An exposed strand lined with glutamates poses an awkward chemical problem: a binder must pay for stripping water from acidic side chains and backbone alike, with only scattered hydrophobic surface to help. This site, on a PepSY domain-containing protein from Terriglobia, placed such a strand between a lysine-bearing helix and loops of mixed charge.

The target sequence was: MIDVKQAVQIAKAKAIEILEKNSSTLEEIEREMYKGRDVWFITLSVPRDVEELPVMARLSADPLQYKRFLIDAETGELAAIQLRETASR

The starting nanobody, numbered sequentially along its chain, was: DVQLVESGGGVVQPGGSLRLSCVASGYTFGNNAAGWYRQAPGKEREKVAHISSRGFTEYADSAKGRFTISRDESKNTVYLQMNSLRPEDTAAYYCRAFDDSKHELYWGQGTLVTVSS

This is the structural model for those sequences.
Amino acid sequence: MIDVKQAVQIAKAKAIEILEKNSSTLEEIEREMYKGRDVWFITLSVPRDVEELPVMARLSADPLQYKRFLIDAETGELAAIQLRETASR
Amino acid sequence: DVQLVESGGGVVQPGGSLRLSCVASGYTFGNNAAGWYRQAPGKEREKVAHISSRGFTEYADSAKGRFTISRDESKNTVYLQMNSLRPEDTAAYYCRAFDDSKHELYWGQGTLVTVSS
């Protein structure tokens, strides 16, 4: 069993390890059943790589991307990383 | 000894407005993300509004266009302005805060909103 603090720590470590993002900010925490597993949904914001955008789009781009880390609440295993797209405004 | 205290709930007629406040003690919202959630009797909790660490807002479809989340750092307070209230908005409303530095979730006791004639 892992608690919320452990789940956030795992998610931030996975952001570094898998996404190569050394800077991340906690945005949202939920705990839900996912495919029969009790799962922590940890949403982190990470810096967007604006070099991948057209020059004009860079001026209006949200500087952050939002990633949801699905952490098994019993084992601490990372089950998935999801892109969380927010509705504009 | 972190506390989030919601206030501003009450009984209001359909079409009315309420502003909920969430004041933190032992914790500073700062630029941490926060949200408003509600739970009606016999129903599951649902997210109503969220404000991100950078101030971007997101709303449930049921609240979009009627509710506005905001924060005032100088008062260490997060607000939910609720307009055009409907009977289905009747619920206990909860503020939640997501502490990035301590990796913690905080939530309060809730404030009851009742929309009826």
């Amino acid at each position: 069993m892992i608690d919320v603090k452990q789940a956030v720590q795992i998610a931030k470590a996975k952001a570094i390890e898998i996404l190569e993002k050394n800077s991340s900010t906690l945005e949202e925490i939920e705990r839900e059943m996912y495919k029969g597993r009790d799962v922590w949904f940890i949403t982190l914001s990470v810096p967007r790589d604006v070099e991948e955008l057209p020059v004009m789009a860079r001026l209006s781009a949200d500087p952050l991307q939002y990633k949801r880390f699905l952490i098994d609440a019993e084992t601490g295993e990372l089950a998935a990383i999801q892109l969380r797209e927010t509705a504009s405004r | 000894d972190v506390q989030l205290v919601e206030s501003g709930g009450g009984v209001v007629q359909p079409g009315g407005s309420l502003r909920l406040s969430c004041v933190a003690s032992g914790y500073t919202f700062g630029n941490n993300a926060a949200g408003w959630y509600r739970q009606a009797p016999g129903k599951e909790r649902e997210k109503v509004a969220h404000i991100s660490s950078r101030g971007f807002t997101e709303y449930a479809d049921s609240a979009k266009g009627r509710f506005t989340i905001s924060r005032d750092e100088s008062k260490n307070t997060v607000y939910l302005q609720m307009n055009s209230l409907r009977p289905e908005d009747t619920a206990a409303y909860y503020c939640r805060a997501f502490d990035d530095s301590k990796h913690e979730l905080y939530w309060g006791q809730g404030t009851l909103v009742t929309v009826s004639s």

All structures and binding outcomes were computed from modelled interfaces, and none was measured. Each mutant was compared with the template, meaning the best design up to that point. Replaced residues always belonged to the binder, and their contact partners to the target.

The first mutant changed Glu58 to Leu in CDR2 and Leu105 to Ile in CDR3. The glutamate had formed a salt bridge with target Arg84, and the leucine had rested on Ile29. Per the model, binding fell sharply. No reliable pose emerged, so neither replacement could be singled out.

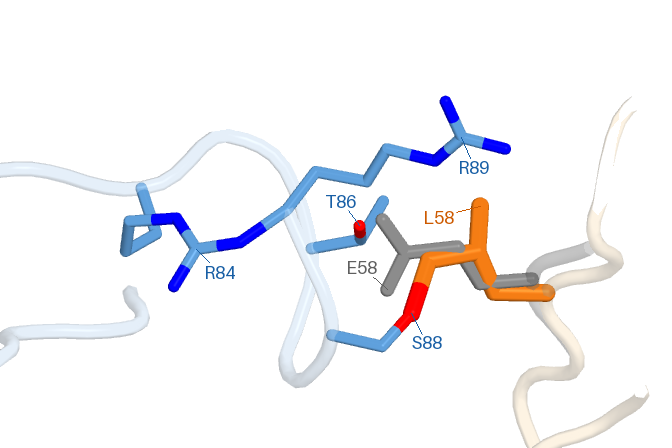
Glu58 to Leu near Arg84, Thr86, Ser88 and Arg89, with the old side chain gray, the new one orange and target residues blue. Throughout, dashed lines are the polar contacts of just the one model drawn; the text follows the consensus of the predictions, so the two can differ.

Glu58 to Arg, at the same salt bridge, came with Phe98 to Leu in CDR3, where the ring had covered the target strand from Leu26 to Ile29. The pair greatly boosted predicted binding and became the template. Leu98 kept all four partners, while Arg58 lay against Arg84 and Ala87 and hydrogen-bonded to the Glu85 backbone. Binder Lys47 gained a salt bridge to Glu30. A smaller residue may have seated the strand better, and arginine's reach may have offset the neighboring positive charge.

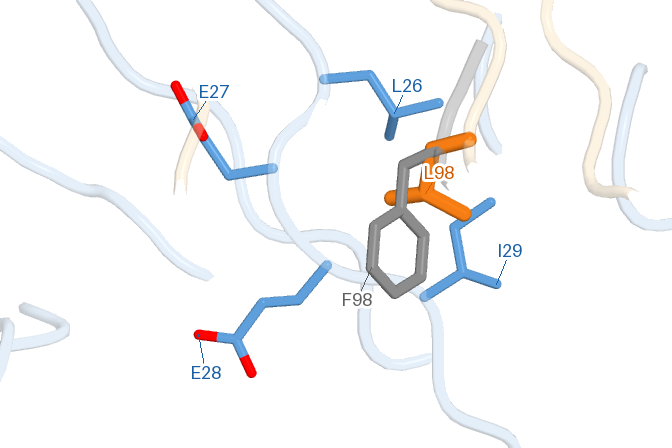
Phe98 to Leu against Leu26, Glu27, Glu28 and Ile29.

Ala33 to Trp altered a CDR1 contact with target Glu27, and Gly55 to Ser altered a CDR2 residue that grazed Arg89. This mutant was predicted to be a much weaker binder. It had no dependable pose; crowding by the indole was one plausible cause.

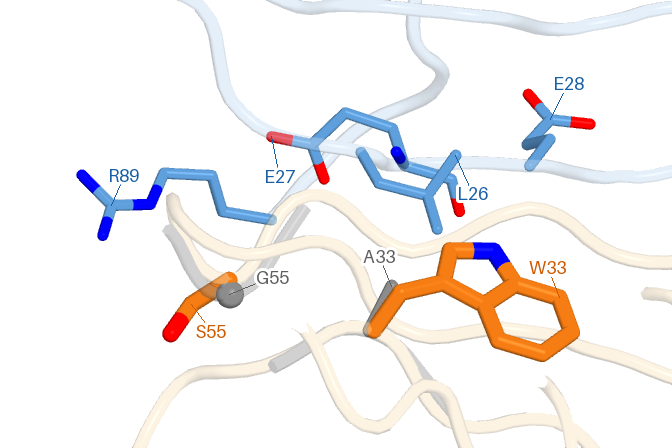
Ala33 to Trp and Gly55 to Ser, overlaid on the earlier pose near Leu26, Glu27, Glu28 and Arg89.

Arg58 to Glu withdrew the arginine from the target's Arg84 loop, while His103 to Ile changed a CDR3 residue spanning helix residues Lys5, Val8, Gln9 and Lys12. Modelled binding dropped steeply. Glu58 restored the Arg84 salt bridge, but binder Thr57 lost its backbone bond to Ser88, and Ile103 reached only Lys5 and Val8. The recovered charge pair apparently could not repay those losses.

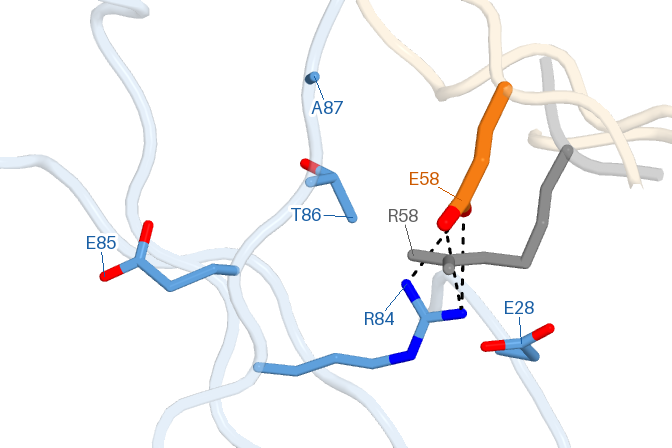
Arg58 to Glu near Arg84, Glu85, Thr86 and Ala87.

Arg54 to Asp affected a CDR2 residue that touched target Leu64 and bonded through its backbone to Arg89; His103 to Gly removed the side chain lying on the helix. Together they severely reduced predicted binding. Asp54 kept Leu64 and hydrogen-bonded to Tyr66, but Gly103 scarcely met the helix. Lost helix coverage was a likely contributor, as in the previous mutant.

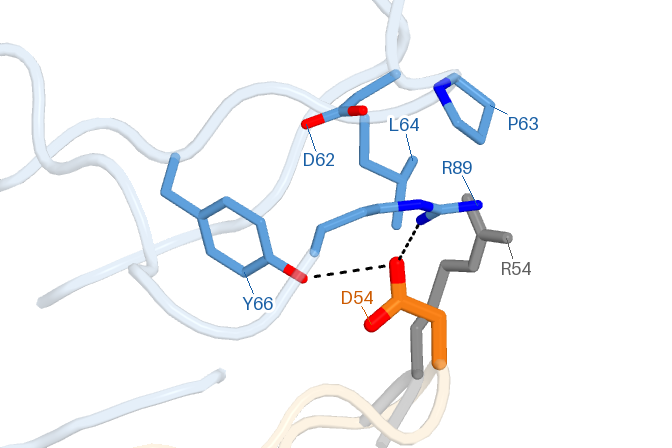
Arg54 to Asp near Asp62, Leu64, Tyr66 and Arg89.

Gly55 to Asn, at the faint Arg89 contact, accompanied Glu104 to Ala, which removed a CDR3 salt bridge to target Lys5. The mutant was essentially indistinguishable from the template in predicted binding and was not retained. Asn55 found no steady partner and Ala104 only brushed Leu26, suggesting that the bridge had been worth little.

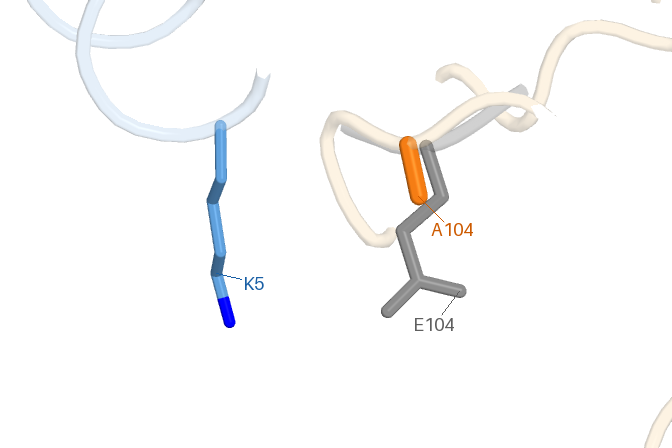
Glu104 to Ala beside Lys5.

Thr57 to Val and Arg58 to His changed the CDR2 neighbors that hydrogen-bonded to the backbones of target Ser88 and Glu85, respectively. Per the model, binding declined. Neither new residue held a lasting contact, so the binder's grip on this loop had probably loosened.

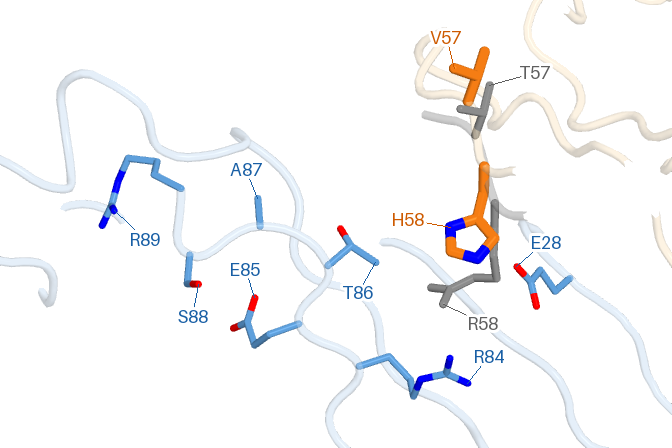
Thr57 to Val and Arg58 to His along the loop from Arg84 to Arg89.

Arg96 to Asn shortened a CDR3 residue that paired with target Glu30 and bonded to the Ile29 backbone, while Leu98 to Tyr enlarged the strand contact. The effect was a large loss of predicted binding. Tyr98 touched the same four residues, but Asn96 disengaged, and binder Lys47 also lost its Glu30 bridge. Leaving that acid without either cation was presumably costly.

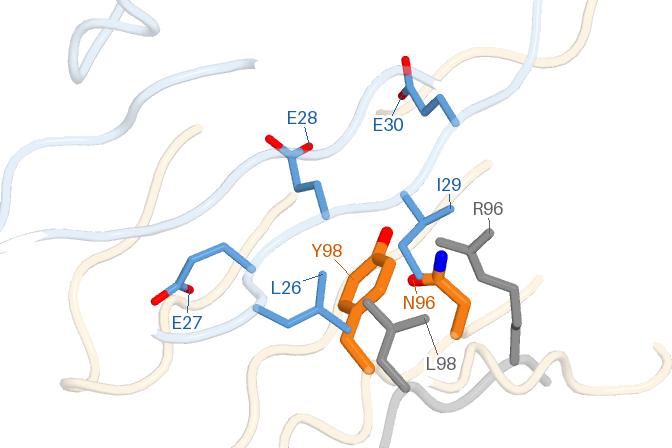
Arg96 to Asn and Leu98 to Tyr along Leu26 through Glu30.

Arg96 to Lys, at the same Glu30 and Ile29 contacts, was combined with Glu104 to Ala, again removing the Lys5 bridge. This mutant was a stronger predicted binder and became the template. Lys96 preserved both interactions, and Ala104 lightly touched Leu26 and Ile29. Since the alanine had appeared in a neutral mutant, lysine seemed the likelier contributor, although the contacts did not explain the gain.

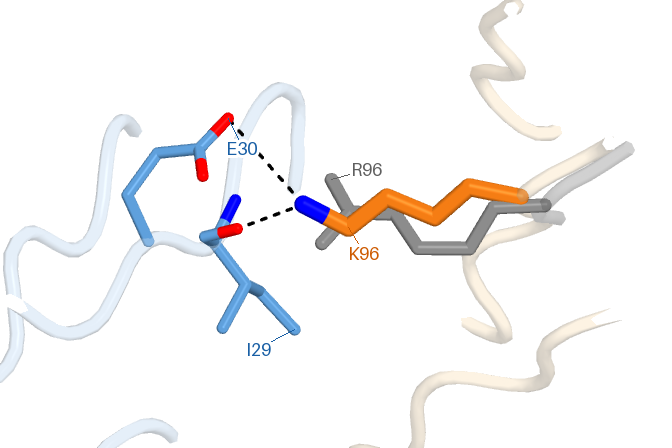
Arg96 to Lys beside Ile29 and Glu30.

Ser53 to Gly removed a CDR2 hydroxyl bonded to target Glu27. It came with Asp100 to Ser in CDR3, where the acid had paired with Lys12, lain against Thr25 and Leu26, and bonded to the Leu26 backbone. Computed binding plunged. No trustworthy pose remained, perhaps because two polar anchors had been weakened at once.

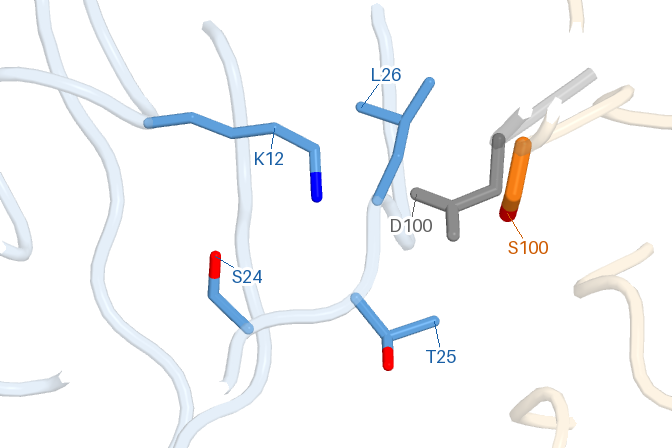
Asp100 to Ser near Lys12, Ser24, Thr25 and Leu26.

Asp99 to Pro changed a residue that only skimmed target Leu26, and Asp100 to Glu lengthened the adjacent Lys12 partner. These replacements cut predicted binding drastically. The model could not place the binder with confidence; proline's constrained backbone may have distorted CDR3.

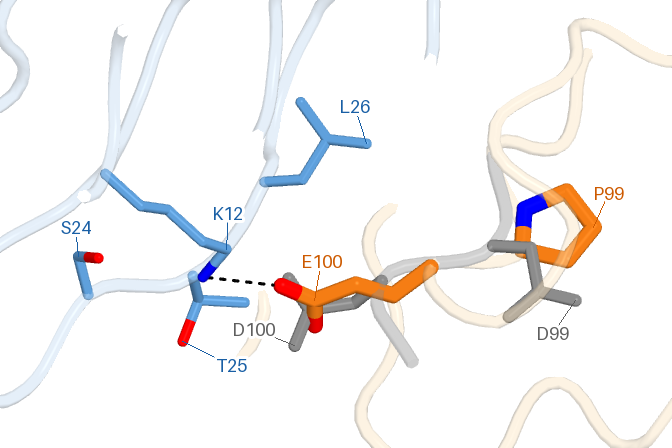
Asp99 to Pro and Asp100 to Glu near Lys12, Thr25 and Leu26.

Phe56 to Ala removed a CDR2 ring in slight contact with target Asp62 and Tyr66, and Lys96 to Met neutralized a partner of Glu30 and Ile29. The result was a weaker predicted binder. Neither new side chain engaged steadily. Methionine offered similar length without charge, which suggested that the charge mattered.

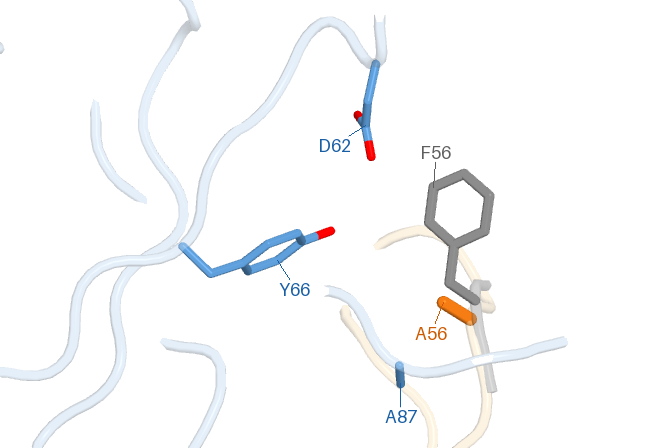
Phe56 to Ala near Asp62, Tyr66 and Ala87.

Ser52 to Ala, in CDR2 at the fringe of target Glu27, was paired with Leu98 to Trp on the strand. Per the model, binding worsened greatly. Ala52 met Tyr66 and Trp98 added a bond to the Ile29 backbone, but binder Lys47 lost Glu30 and His103 lost Gln9. The large ring may have displaced surrounding contacts.

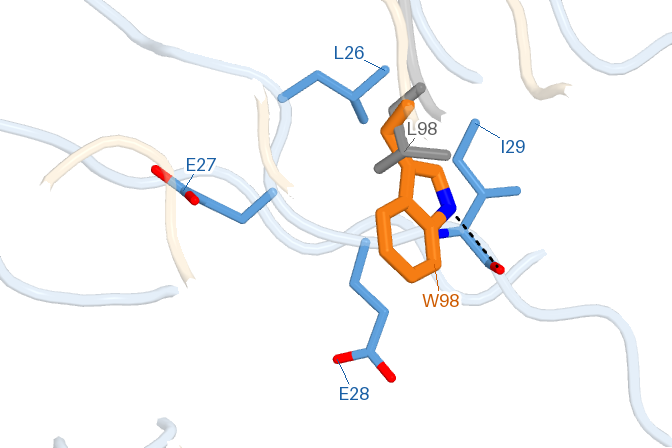
Leu98 to Trp against Leu26 through Ile29.

Ser52 to Asp and Ser53 to Thr changed both serines near target Glu27, the first barely touching it and the second hydrogen-bonded through side chain and backbone. The pair raised predicted binding and was carried forward as the template. Thr53 kept both bonds and added packing on Thr25 and Glu27. Asp52 and binder Arg54 each gained packing and a hydrogen bond with Tyr66. These additions plausibly outweighed repulsion between Asp52 and Glu27.

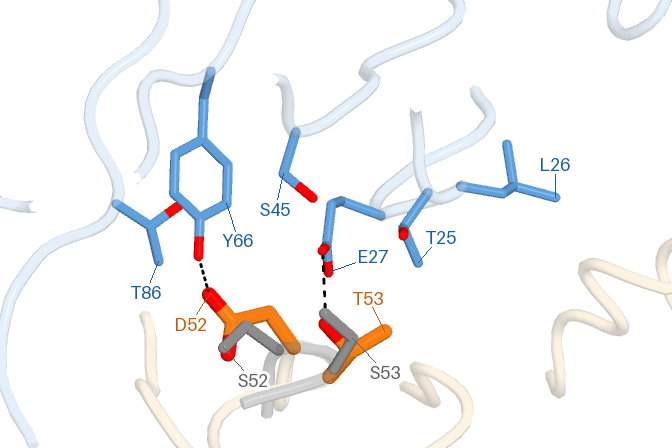
Ser52 to Asp and Ser53 to Thr near Thr25, Glu27 and Tyr66.

Thr53 to Ile removed the hydroxyl serving target Glu27, while Asp99 to Asn neutralized the marginal Leu26 contact. This mutant was expected to bind far more weakly. Ile53 retained the packing and backbone bond but lost the side-chain bond, and Asn99 remained peripheral. Covering a carboxylate without a donor was the likely penalty, although an effect of position 99 on loop shape remained possible.

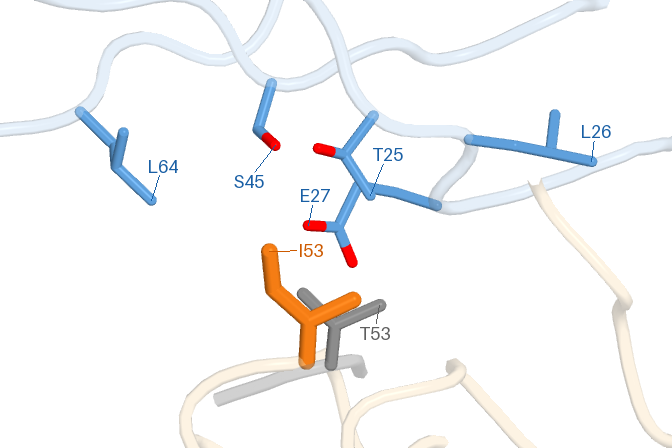
Thr53 to Ile near Thr25, Leu26 and Glu27.

Asp52 to Glu extended the partner of target Tyr66, and Ala104 to Asp added charge where alanine had brushed Leu26 and Ile29. Modelled binding held roughly level, and the template stayed. Glu52 reproduced the aspartate's contacts, while Asp104 touched Lys5 without a salt bridge. Both positions appeared to have some latitude.

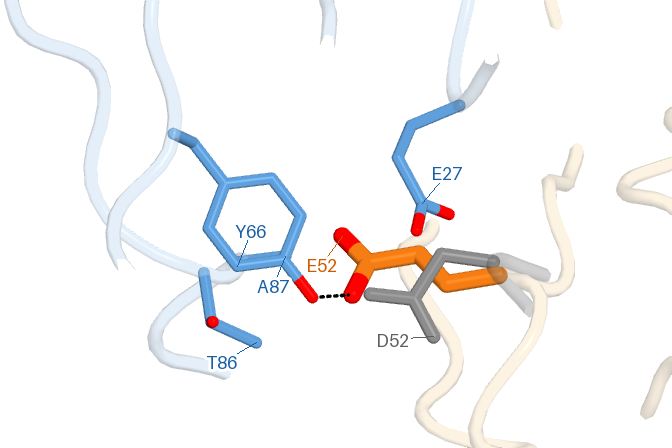
Asp52 to Glu near Glu27 and Tyr66.

Asp52 to Ser and Leu98 to Phe restored the starting residues at the Tyr66 and strand contacts. The reversion sharply reduced predicted binding. Phe98 covered the usual four residues, but Ser52 barely reached Tyr66, and binder Arg54 lost both Tyr66 and a salt bridge to Asp62. Asp52 may therefore have been positioning Arg54, though the returning ring could also have contributed.

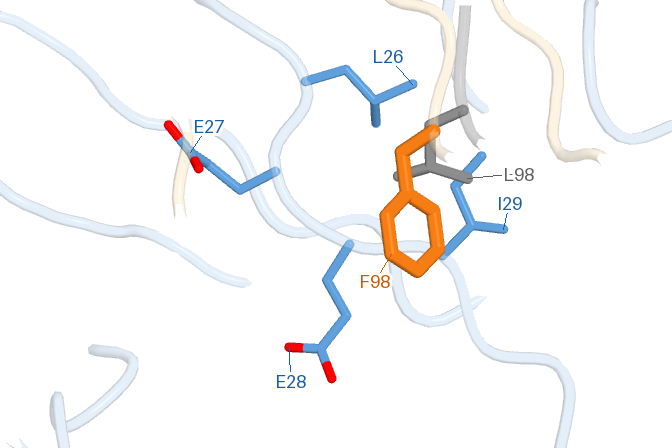
Leu98 to Phe against Leu26 through Ile29.

Thr53 to His, at target Thr25 and Glu27, came with Thr57 to Leu, at the Ser88 backbone bond. The mutant roughly matched the template in predicted binding and was set aside. His53 kept both Glu27 bonds, consistent with a need for a donor. Leu57 lost the Ser88 bond, hinting that the earlier decline with Val57 and His58 owed more to losing arginine.

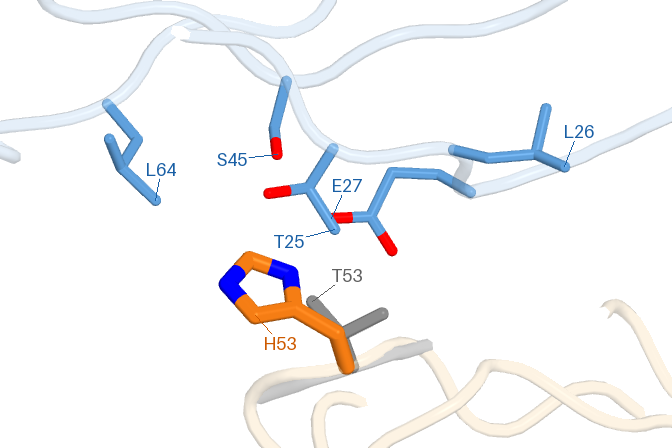
Thr53 to His near Thr25, Leu26 and Glu27.

Phe56 to Tyr modified a ring now resting on target Ser88 and Arg89, and Asp100 to Glu again lengthened the Lys12 partner. Per the model, binding hardly moved, so the template stood. Tyr56 lay against Thr86 and Arg89, and Glu100 kept every aspartate contact. That tolerance pointed to proline as the probable cause of the earlier collapse, albeit in a different template.

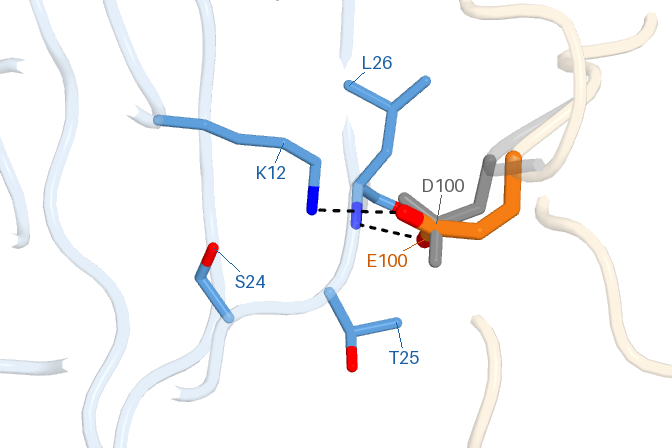
Asp100 to Glu near Lys12, Thr25 and Leu26.

The best design overall carried Ser52 to Asp, Ser53 to Thr, Glu58 to Arg, Arg96 to Lys, Phe98 to Leu and Glu104 to Ala. It had a confidently modelled interface and far better predicted binding than the start.

Its sequence was: DVQLVESGGGVVQPGGSLRLSCVASGYTFGNNAAGWYRQAPGKEREKVAHIDTRGFTRYADSAKGRFTISRDESKNTVYLQMNSLRPEDTAAYYCKALDDSKHALYWGQGTLVTVSS

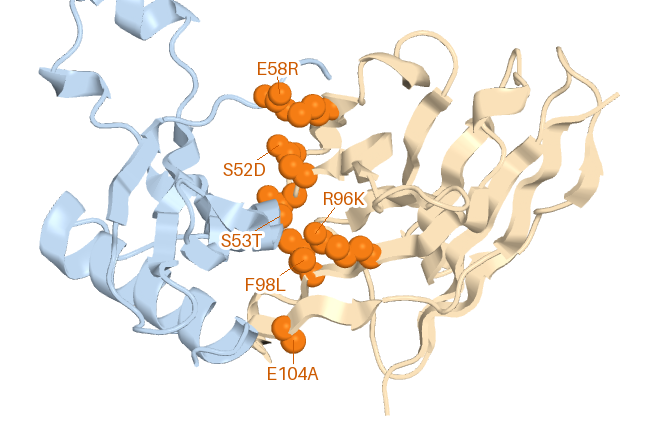
The final complex, with the target pale blue, the binder pale orange and side chains differing from the start as orange spheres.

Because replacements came in pairs, individual preferences remained inferences. The predictions favored a binder centered on the target strand from Thr25 to Glu30, with leucine at binder position 98, a side-chain hydrogen-bond donor at 53 for Glu27, and a cation at 96 joining Lys47 at Glu30. On the target's helix, they favored an acid at 100 for Lys12 and histidine at 103 for broad coverage. On the other flank, they favored an acid at 52 beside Arg54 for Tyr66, and arginine at 58 for the Glu85 backbone, despite nearby like charges. Positions 57 and 104 appeared more forgiving. The modelled losses argued against aromatic rings at 98, tryptophan at 33, proline at 99, and stripping the donor from 53 or the charge from 96 or 100.